Scientist: Which surface of the bacterial sulfur reduction protein DsrE does this nanobody cover?

Colleague: A patch where loops run alongside helical and strand residues, mixing hydrophobic side chains, exposed backbone and a few charges. The structures and binding outcomes here are all computed, with nothing measured.

Scientist: The target's sequence is: MEIDKELERKIQSSPLFATESDKSSDITLLISSQSIGSGDEMLGKRLMYSFLYSLTEMPPRIKSIILLNEGVKLAFMGAKTIEPLSVLLDAHVAVFVCEESIHHYGASLKLTVGRAVNMYTITNMIITAQRVITV

The nanobody starts as: QVQLQESGGGLVQAGGSLRLSCAASGTTGSINVSGWYRQAPGKEREFVAAIAISGDTDYADSVKGRFTISRDNAKNTVYLQMNSLKPEDTAVYYCAVVVRDAETGYNRIYWGQGTQVTVSS

Co-folded model of the target and the binder:
């Protein structure tokens, strides 16, 4: 997929969107489960996939994605979410995966995308981030 | 840019054997994990086997004891020896490698184009 670079430049230079260019990649996305919301787990997992896929098709302002707790499974070998996460990583969205959560689920060999980091690093990222959105 | 060349697929009778190969080139870091996935018609892609740089292996339950993953480090090639093949093993088999960038510590997965394995009864 490809975003029209000329259109993006025009949007960013518009007076209506000037503050967005000042914010460039300023959002840290925190994901702590495999699904969005509470309720039907199968639907929640489909929504998580759709959400990540949609981010690959937009000009996102996401600086980084932090995966922790069950959210680390989104980056494990076999997960459908590997593909959108890989696209986001190629688009310079940083992907950090909680080391302790990886060890808890016994899958350190199965991390396919992103960088394992400890909770001290994650805590520092959260408290110094300009904007954190929890999904 | 990482390139994966798969070979070894084909048509085989039930009970037979095939050996898949996947040669990797163009890597800028270490290949930390190599593995195989498969996708049968009308089904989701599923994990088959993986081998880590440490030599540790992992297998899907459905193939344990019949499939063996191995690696030739000199050739940057991973192999999947498939014995006692069954019709349910019929699928497109995809090579996958996880490359860890030494400078940044980031992992990235790369996929092959797939090779067809058909097991006739």
């Amino acid at each position: 997929m490809e975003i029209d670079k000329e259109l993006e430049r025009k949007i960013q230079s518009s007076p209506l969107f000037a503050t967005e260019s000042d914010k460039s990649s300023d959002i840290t996305l925190l994901i702590s489960s495999q699904s969005i919301g509470s309720g039907d787990e199968m639907l929640g997992k489909r929504l998580m996939y759709s959400f990540l896929y949609s981010l690959t098709e937009m000009p996102p302002r996401i600086k980084s994605i932090i995966l922790l707790n069950e959210g680390v499974k989104l980056a494990f070998m076999g997960a459908k979410t590997i593909e959108p996460l890989s696209v986001l990583l190629d688009a310079h969205v940083a992907v950090f995966v909680c080391e302790e959560s990886i060890h808890h689920y016994g899958a350190s060999l199965k991390l396919t995308v992103g960088r394992a980091v400890n909770m001290y690093t994650i805590t520092n990222m959260i408290i110094t981030a300009q904007r954190v959105i929890t999904v | 840019q990482v390139q994966l060349q798969e070979s070894g697929g084909g048509l085989v009778q039930a009970g037979g054997s095939l050996r898949l190969s996947c040669a990797a080139s163009g890597t800028t870091g270490s290949i930390n994990v190599s593995g195989w996935y498969r996708q049968a018609p009308g089904k989701e892609r599923e994990f088959v086997a993986a081998i880590a740089i440490s030599g540790d292996t992992d297998y899907a339950d459905s193939v344990k004891g019949r499939f063996t993953i191995s690696r030739d480090n000199a050739k940057n090639t991973v192999y999947l020896q498939m014995n006692s093949l069954k019709p349910e093993d019929t699928a497109v088999y995809y090579c996958a490698v996880v490359v860890r960038d030494a400078e940044t510590g980031y992992n990235r997965i790369y996929w092959g184009q797939g090779t067809q394995v058909t097991v006739s009864s």

Numbering runs sequentially along each chain, with no antibody scheme, and every swap is in the binder. Does changing alanine 52 to proline, together with arginine 108 to leucine, help or hurt?

Colleague: It hurts badly in the prediction, which no longer settles on a reliable complex. Arg108 in CDR3 lies against the target's Leu89 and forms a salt bridge with its Asp90, which leucine cannot do. Ala52 in CDR2 only grazes the target's Leu109, but proline could distort that loop. Either swap might be responsible.

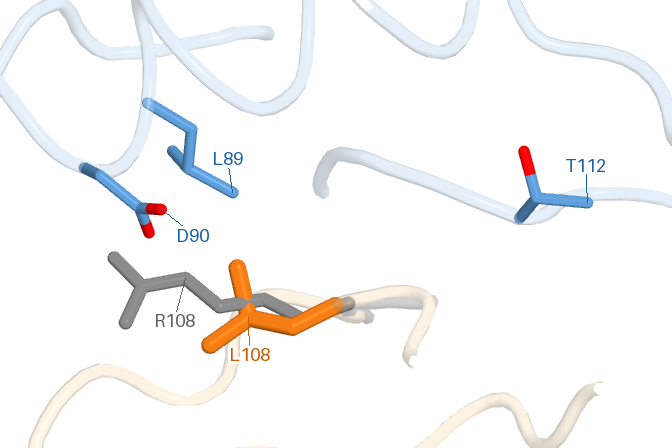
Arginine 108 to leucine, laid onto the earlier pose near the target's Leu89, Asp90 and Thr112, with the old side chain gray, the new one orange and target residues blue. Each close-up shows one of several predicted models, with close polar atoms joined by dashes; the text counts only contacts that most of the models share.

Scientist: Does tyrosine 106 to phenylalanine raise, lower or preserve binding?

Colleague: It lowers predicted binding sharply. Tyr106 in CDR3 rests against the target's Leu89, Ala94, Val95, Gly114 and Arg115, and with phenylalanine no dependable pose emerges. Only a hydroxyl is removed, and it has no identified hydrogen bond, so the contacts don't explain the drop.

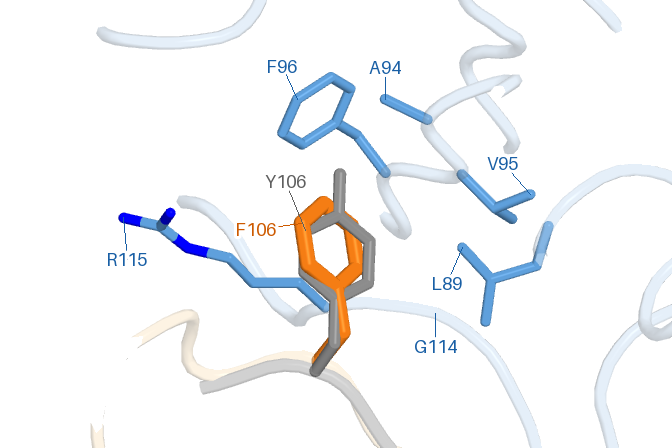
Tyrosine 106 to phenylalanine, with the target's Leu89, Ala94, Val95, Phe96, Gly114 and Arg115.

Scientist: Relative to the working design, still the starting one, which way should valine 98 to isoleucine move binding?

Colleague: Far down, most likely. Val98 in CDR3 sits against the target's Thr112, and the isoleucine design cannot be placed with confidence. The chemistry is similar, so there may be no room for the extra carbon.

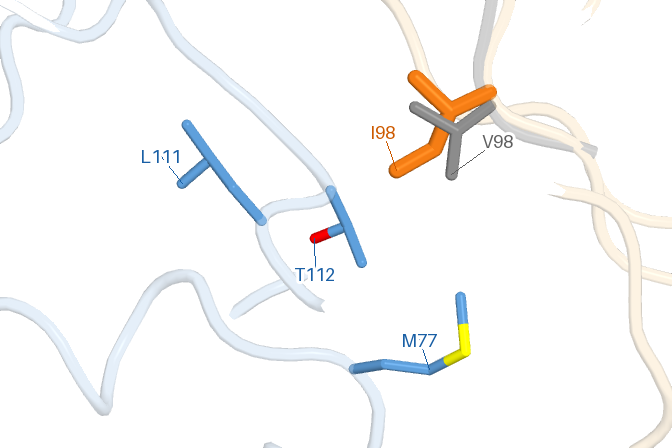
Valine 98 to isoleucine, laid onto the earlier pose beside the target's Met77, Leu111 and Thr112.

Scientist: Does serine 54 to glutamate help or hurt?

Colleague: It is predicted to help, and this becomes the working design. Neither residue at this CDR2 position keeps steady contact with the target. Elsewhere, the binder's Asn107 now leans on the target's Thr112, but the contacts don't show how the added charge would cause that.

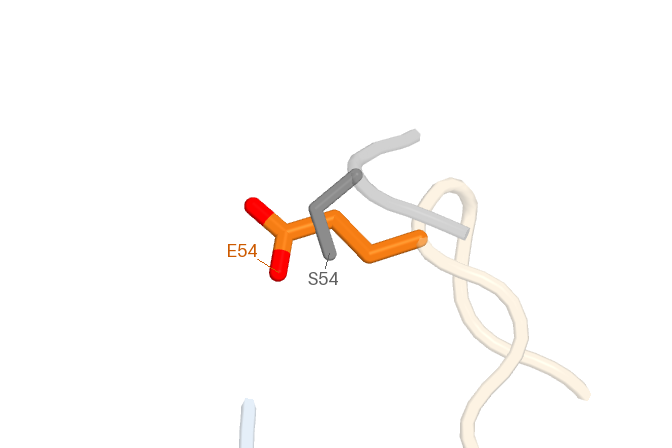
Serine 54 to glutamate, with no target residue near enough to be drawn.

Scientist: With Glu54 in place, do valine 33 to glutamine and asparagine 107 to histidine raise, lower or preserve binding?

Colleague: They raise it in the model, and both are carried forward. Val33 in CDR1 touches just the target's Met77. Glutamine keeps that contact, reaches the target's Lys110, and hydrogen bonds to the backbone of Lys110 and Leu111. In CDR3, histidine retains the asparagine's hydrogen bonds to the target's Gly114 backbone and its contact with Thr112 and Val113, while adding Leu111. A long amide and a flat ring both seem suited to this exposed loop, though the credit can't be divided.

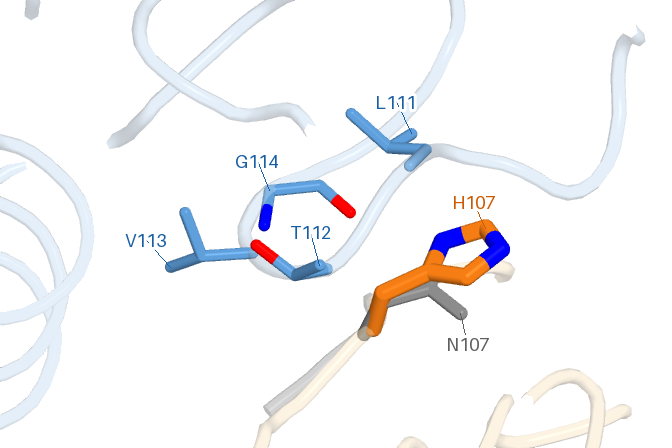
Asparagine 107 to histidine, beside the target's Leu111, Thr112, Val113 and Gly114.

Scientist: Against that working design, what would you expect from aspartate 56 to asparagine plus tyrosine 106 to arginine?

Colleague: Much weaker predicted binding, with no trustworthy pose. Asp56 in CDR2 merely brushes the target's Ala107, while Tyr106 now lies on the target's Leu89, Gly114 and Arg115. Arginine would replace the ring with a positive charge near Arg115, which could be unfavorable, but this design can't separate the swaps.

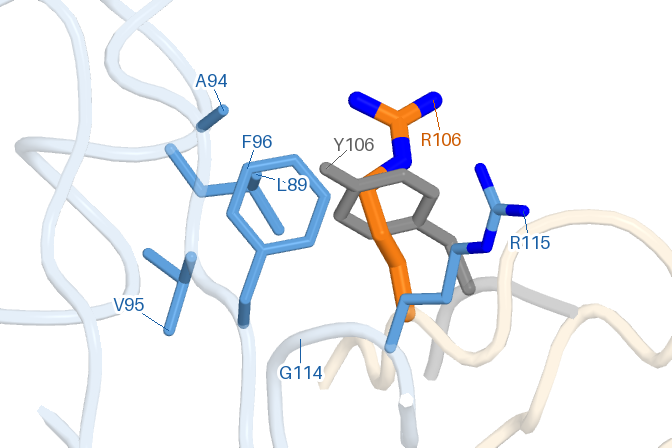
Tyrosine 106 to arginine, laid onto the earlier pose among the target's Leu89, Ala94, Val95, Phe96, Gly114 and Arg115.

Scientist: Does tyrosine 106 to phenylalanine help or hurt in the current working design?

Colleague: Neither, as computed, so tyrosine stays. Phenylalanine keeps the contacts with the target's Leu89, Gly114 and Arg115 and adds Ala94 and Phe96, while the binder's His107 loses touch with the target's Thr112. The hydroxyl looks dispensable here. Since the same swap is so costly in the starting design, the swaps adopted since may make the interface more tolerant.

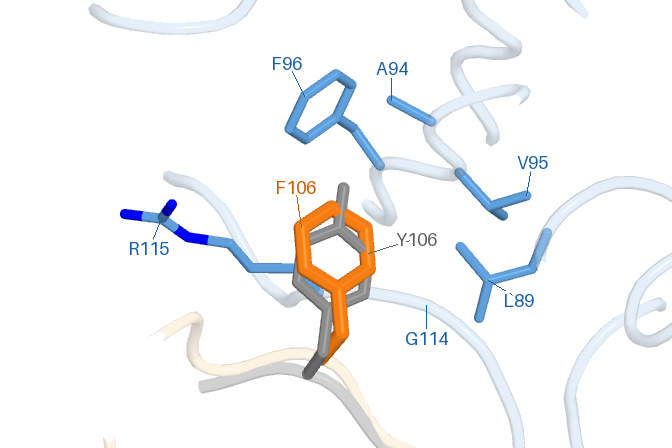
Tyrosine 106 to phenylalanine, shown with the target's Leu89, Ala94, Val95, Phe96, Gly114 and Arg115.

Scientist: Is binding raised, lowered or preserved by glutamine 33 to methionine with threonine 104 to leucine?

Colleague: Lowered a great deal, the prediction says. Methionine still meets the target's Met77, but loses the contact with Lys110 and the hydrogen bonds to the Lys110 and Leu111 backbone. The binder's Ile109 also loses a backbone hydrogen bond it has by now with the target's Thr112. Position 104 in CDR3 only skims the target's Arg115 either way. The missing amide is the likelier cause, though it isn't isolated.

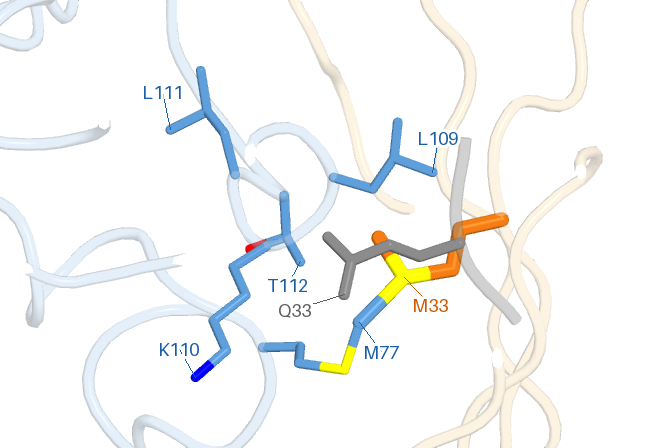
Glutamine 33 to methionine, near the target's Met77, Leu109, Lys110, Leu111 and Thr112.

Scientist: Should glycine 35 to arginine bind more or less tightly than the working design?

Colleague: Far less tightly, in all likelihood, and the modelled pose becomes unreliable. Gly35 in CDR1 has no lasting target contact, but it lies between the binder's Gln33 and Tyr37, which both touch the target's Met77. A long, charged side chain probably crowds that space.

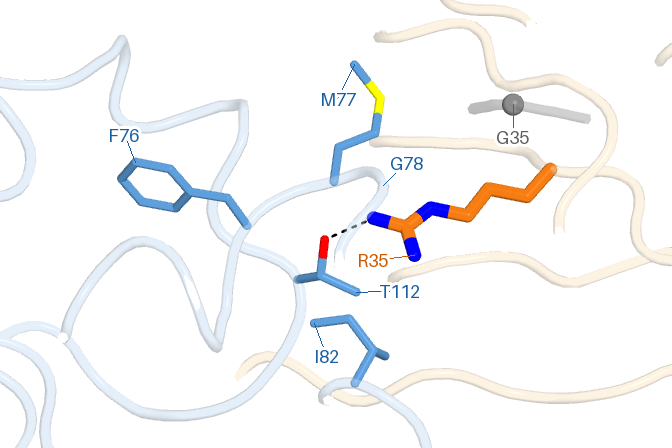
Glycine 35 to arginine, with the target's Phe76, Met77, Gly78, Ile82 and Thr112.

Scientist: Is isoleucine 109 to glutamine a help or a hindrance?

Colleague: A predicted hindrance. Ile109 in CDR3 nestles against the target's Met77 and Ile82 and pairs its backbone with Thr112, whereas glutamine hardly reaches any of them. The binder's Gln33 also lets go of the target's Lys110. New contacts, from the binder's Ala52 to the target's Leu109 and from Thr104 to the target's Arg115, don't compensate. This greasy spot apparently prefers a hydrophobic side chain.

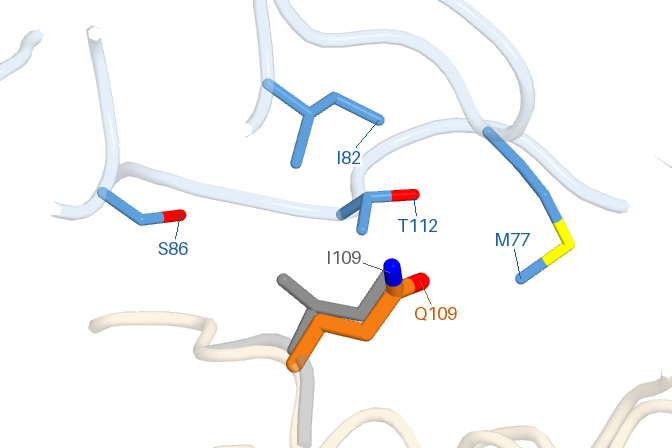
Isoleucine 109 to glutamine, beside the target's Met77, Ile82, Ser86 and Thr112.

Scientist: Do valine 98 to alanine and isoleucine 109 to glycine raise, lower or preserve binding?

Colleague: They lower computed binding steeply, leaving no convincing complex. Alanine offers less surface to the target's Thr112, and glycine has no side chain for its Met77 and Ile82. Glycine could still make the backbone hydrogen bond, but may loosen CDR3. Lost packing is a plausible cause, without either swap being singled out.

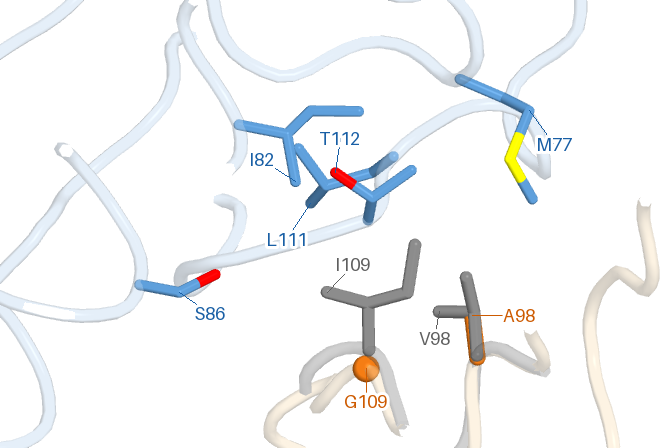
Isoleucine 109 to glycine and valine 98 to alanine, laid onto the earlier pose near the target's Met77, Ile82, Ser86, Leu111 and Thr112.

Scientist: Compared with the working design, where would asparagine 32 to threonine take binding?

Colleague: Up, most likely, and Thr32 joins the working design. Asn32 in CDR1 has no consistent target contact, while threonine lightly touches the target's Leu111. Its methyl group may suit that leucine, or its branched shape may steady the loop beside the binder's Gln33. So faint a contact doesn't settle the reason.

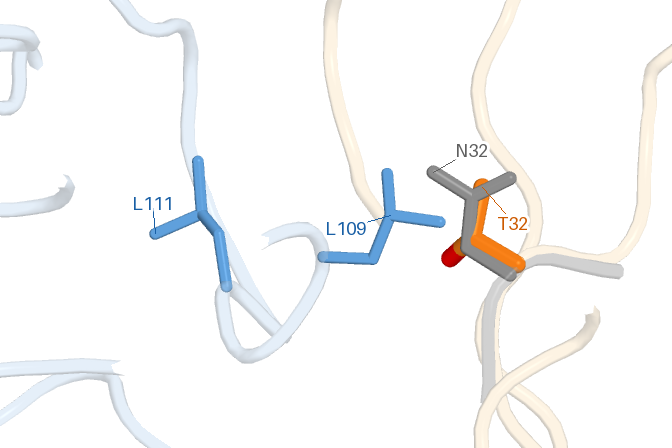
Asparagine 32 to threonine, near the target's Leu109 and Leu111.

Scientist: Does aspartate 58 to leucine help or hurt?

Colleague: Neither, by prediction, so aspartate remains. Asp58 in CDR2 forms a salt bridge with the target's Lys110 in the starting design, but by now only grazes it. Leucine instead brushes the target's Met77 and Leu109. Trading one marginal contact for another seems to matter little.

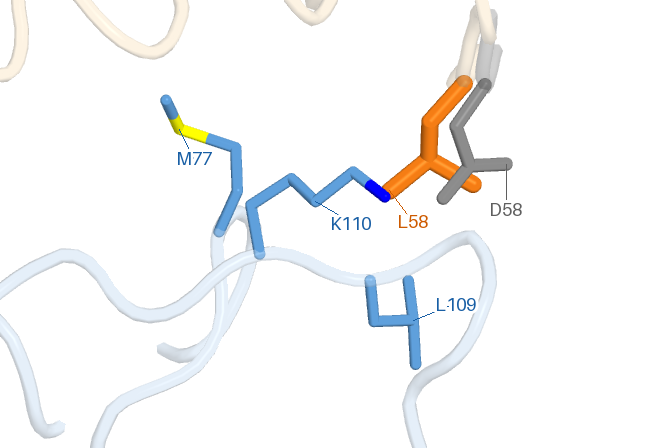
Aspartate 58 to leucine, with the target's Met77, Leu109 and Lys110.

Scientist: Would isoleucine 53 to valine raise, lower or preserve binding?

Colleague: It is expected to preserve it, and the working design is unchanged. Neither side chain at this CDR2 position stays in contact with the target, so trimming a carbon presumably costs nothing at the interface.

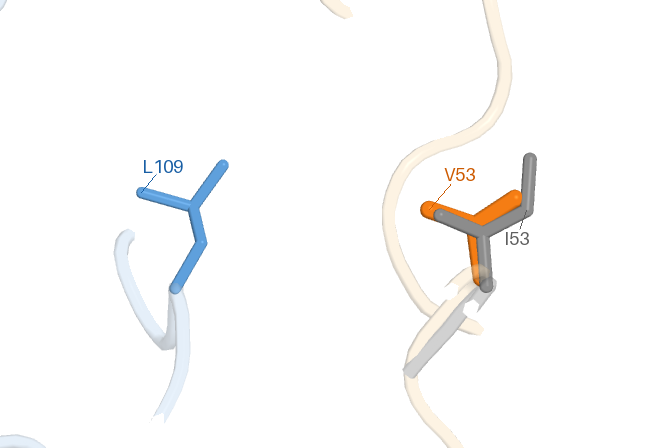
Isoleucine 53 to valine, with the target's Leu109.

Scientist: Relative to the working design, should tyrosine 106 to arginine on its own raise or lower binding?

Colleague: Lower it, most likely. Arginine still rests on the target's Leu89 and Gly114 but loses Arg115, which fits repulsion between like charges or the loss of a ring to pack against. The drop is milder than with the earlier pair, though the working design has also changed since then.

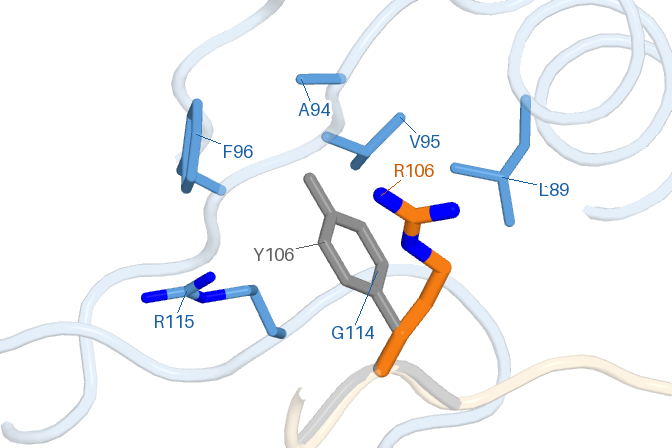
Tyrosine 106 to arginine, among the target's Leu89, Ala94, Val95, Phe96, Gly114 and Arg115.

Scientist: Which design comes out best overall?

Colleague: The one combining asparagine 32 to threonine, valine 33 to glutamine, serine 54 to glutamate and asparagine 107 to histidine. It is predicted to bind far better than the start, with a confidently modelled interface.

Its sequence is: QVQLQESGGGLVQAGGSLRLSCAASGTTGSITQSGWYRQAPGKEREFVAAIAIEGDTDYADSVKGRFTISRDNAKNTVYLQMNSLKPEDTAVYYCAVVVRDAETGYHRIYWGQGTQVTVSS

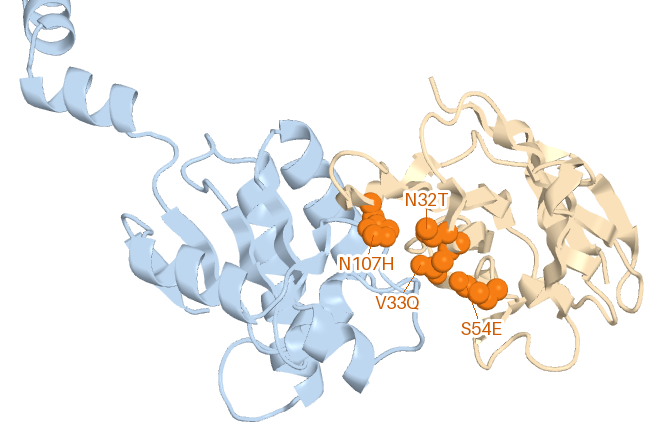
The whole final complex, with the target pale blue, the binder pale orange and side chains that differ from the start as orange spheres.

Scientist: What does this target want from a binder?

Colleague: The predictions favor gripping the backbone of the target's loop from Lys110 to Gly114, using an amide at binder position 33 and hydrogen bonds from His107 and Ile109. They favor hydrophobic packing around that grip: valine at 98 against the target's Thr112, isoleucine at 109 against its Ile82, and an aromatic ring at 106, most safely tyrosine, against its Leu89 and Arg115.

The binder's Tyr37, Phe47 and Ala50 cover the target's Met77, while Glu44 and Arg108 form salt bridges with the target's Lys80 and Asp90, though none of these is swapped alone. Thr32 and Glu54 are favored for less evident reasons, and positions 53 and 58 tolerate the swaps tried. The predictions argue against arginine at 35 or 106, extra bulk at 98, a polar side chain at 109, and shrinking 98 and 109 together.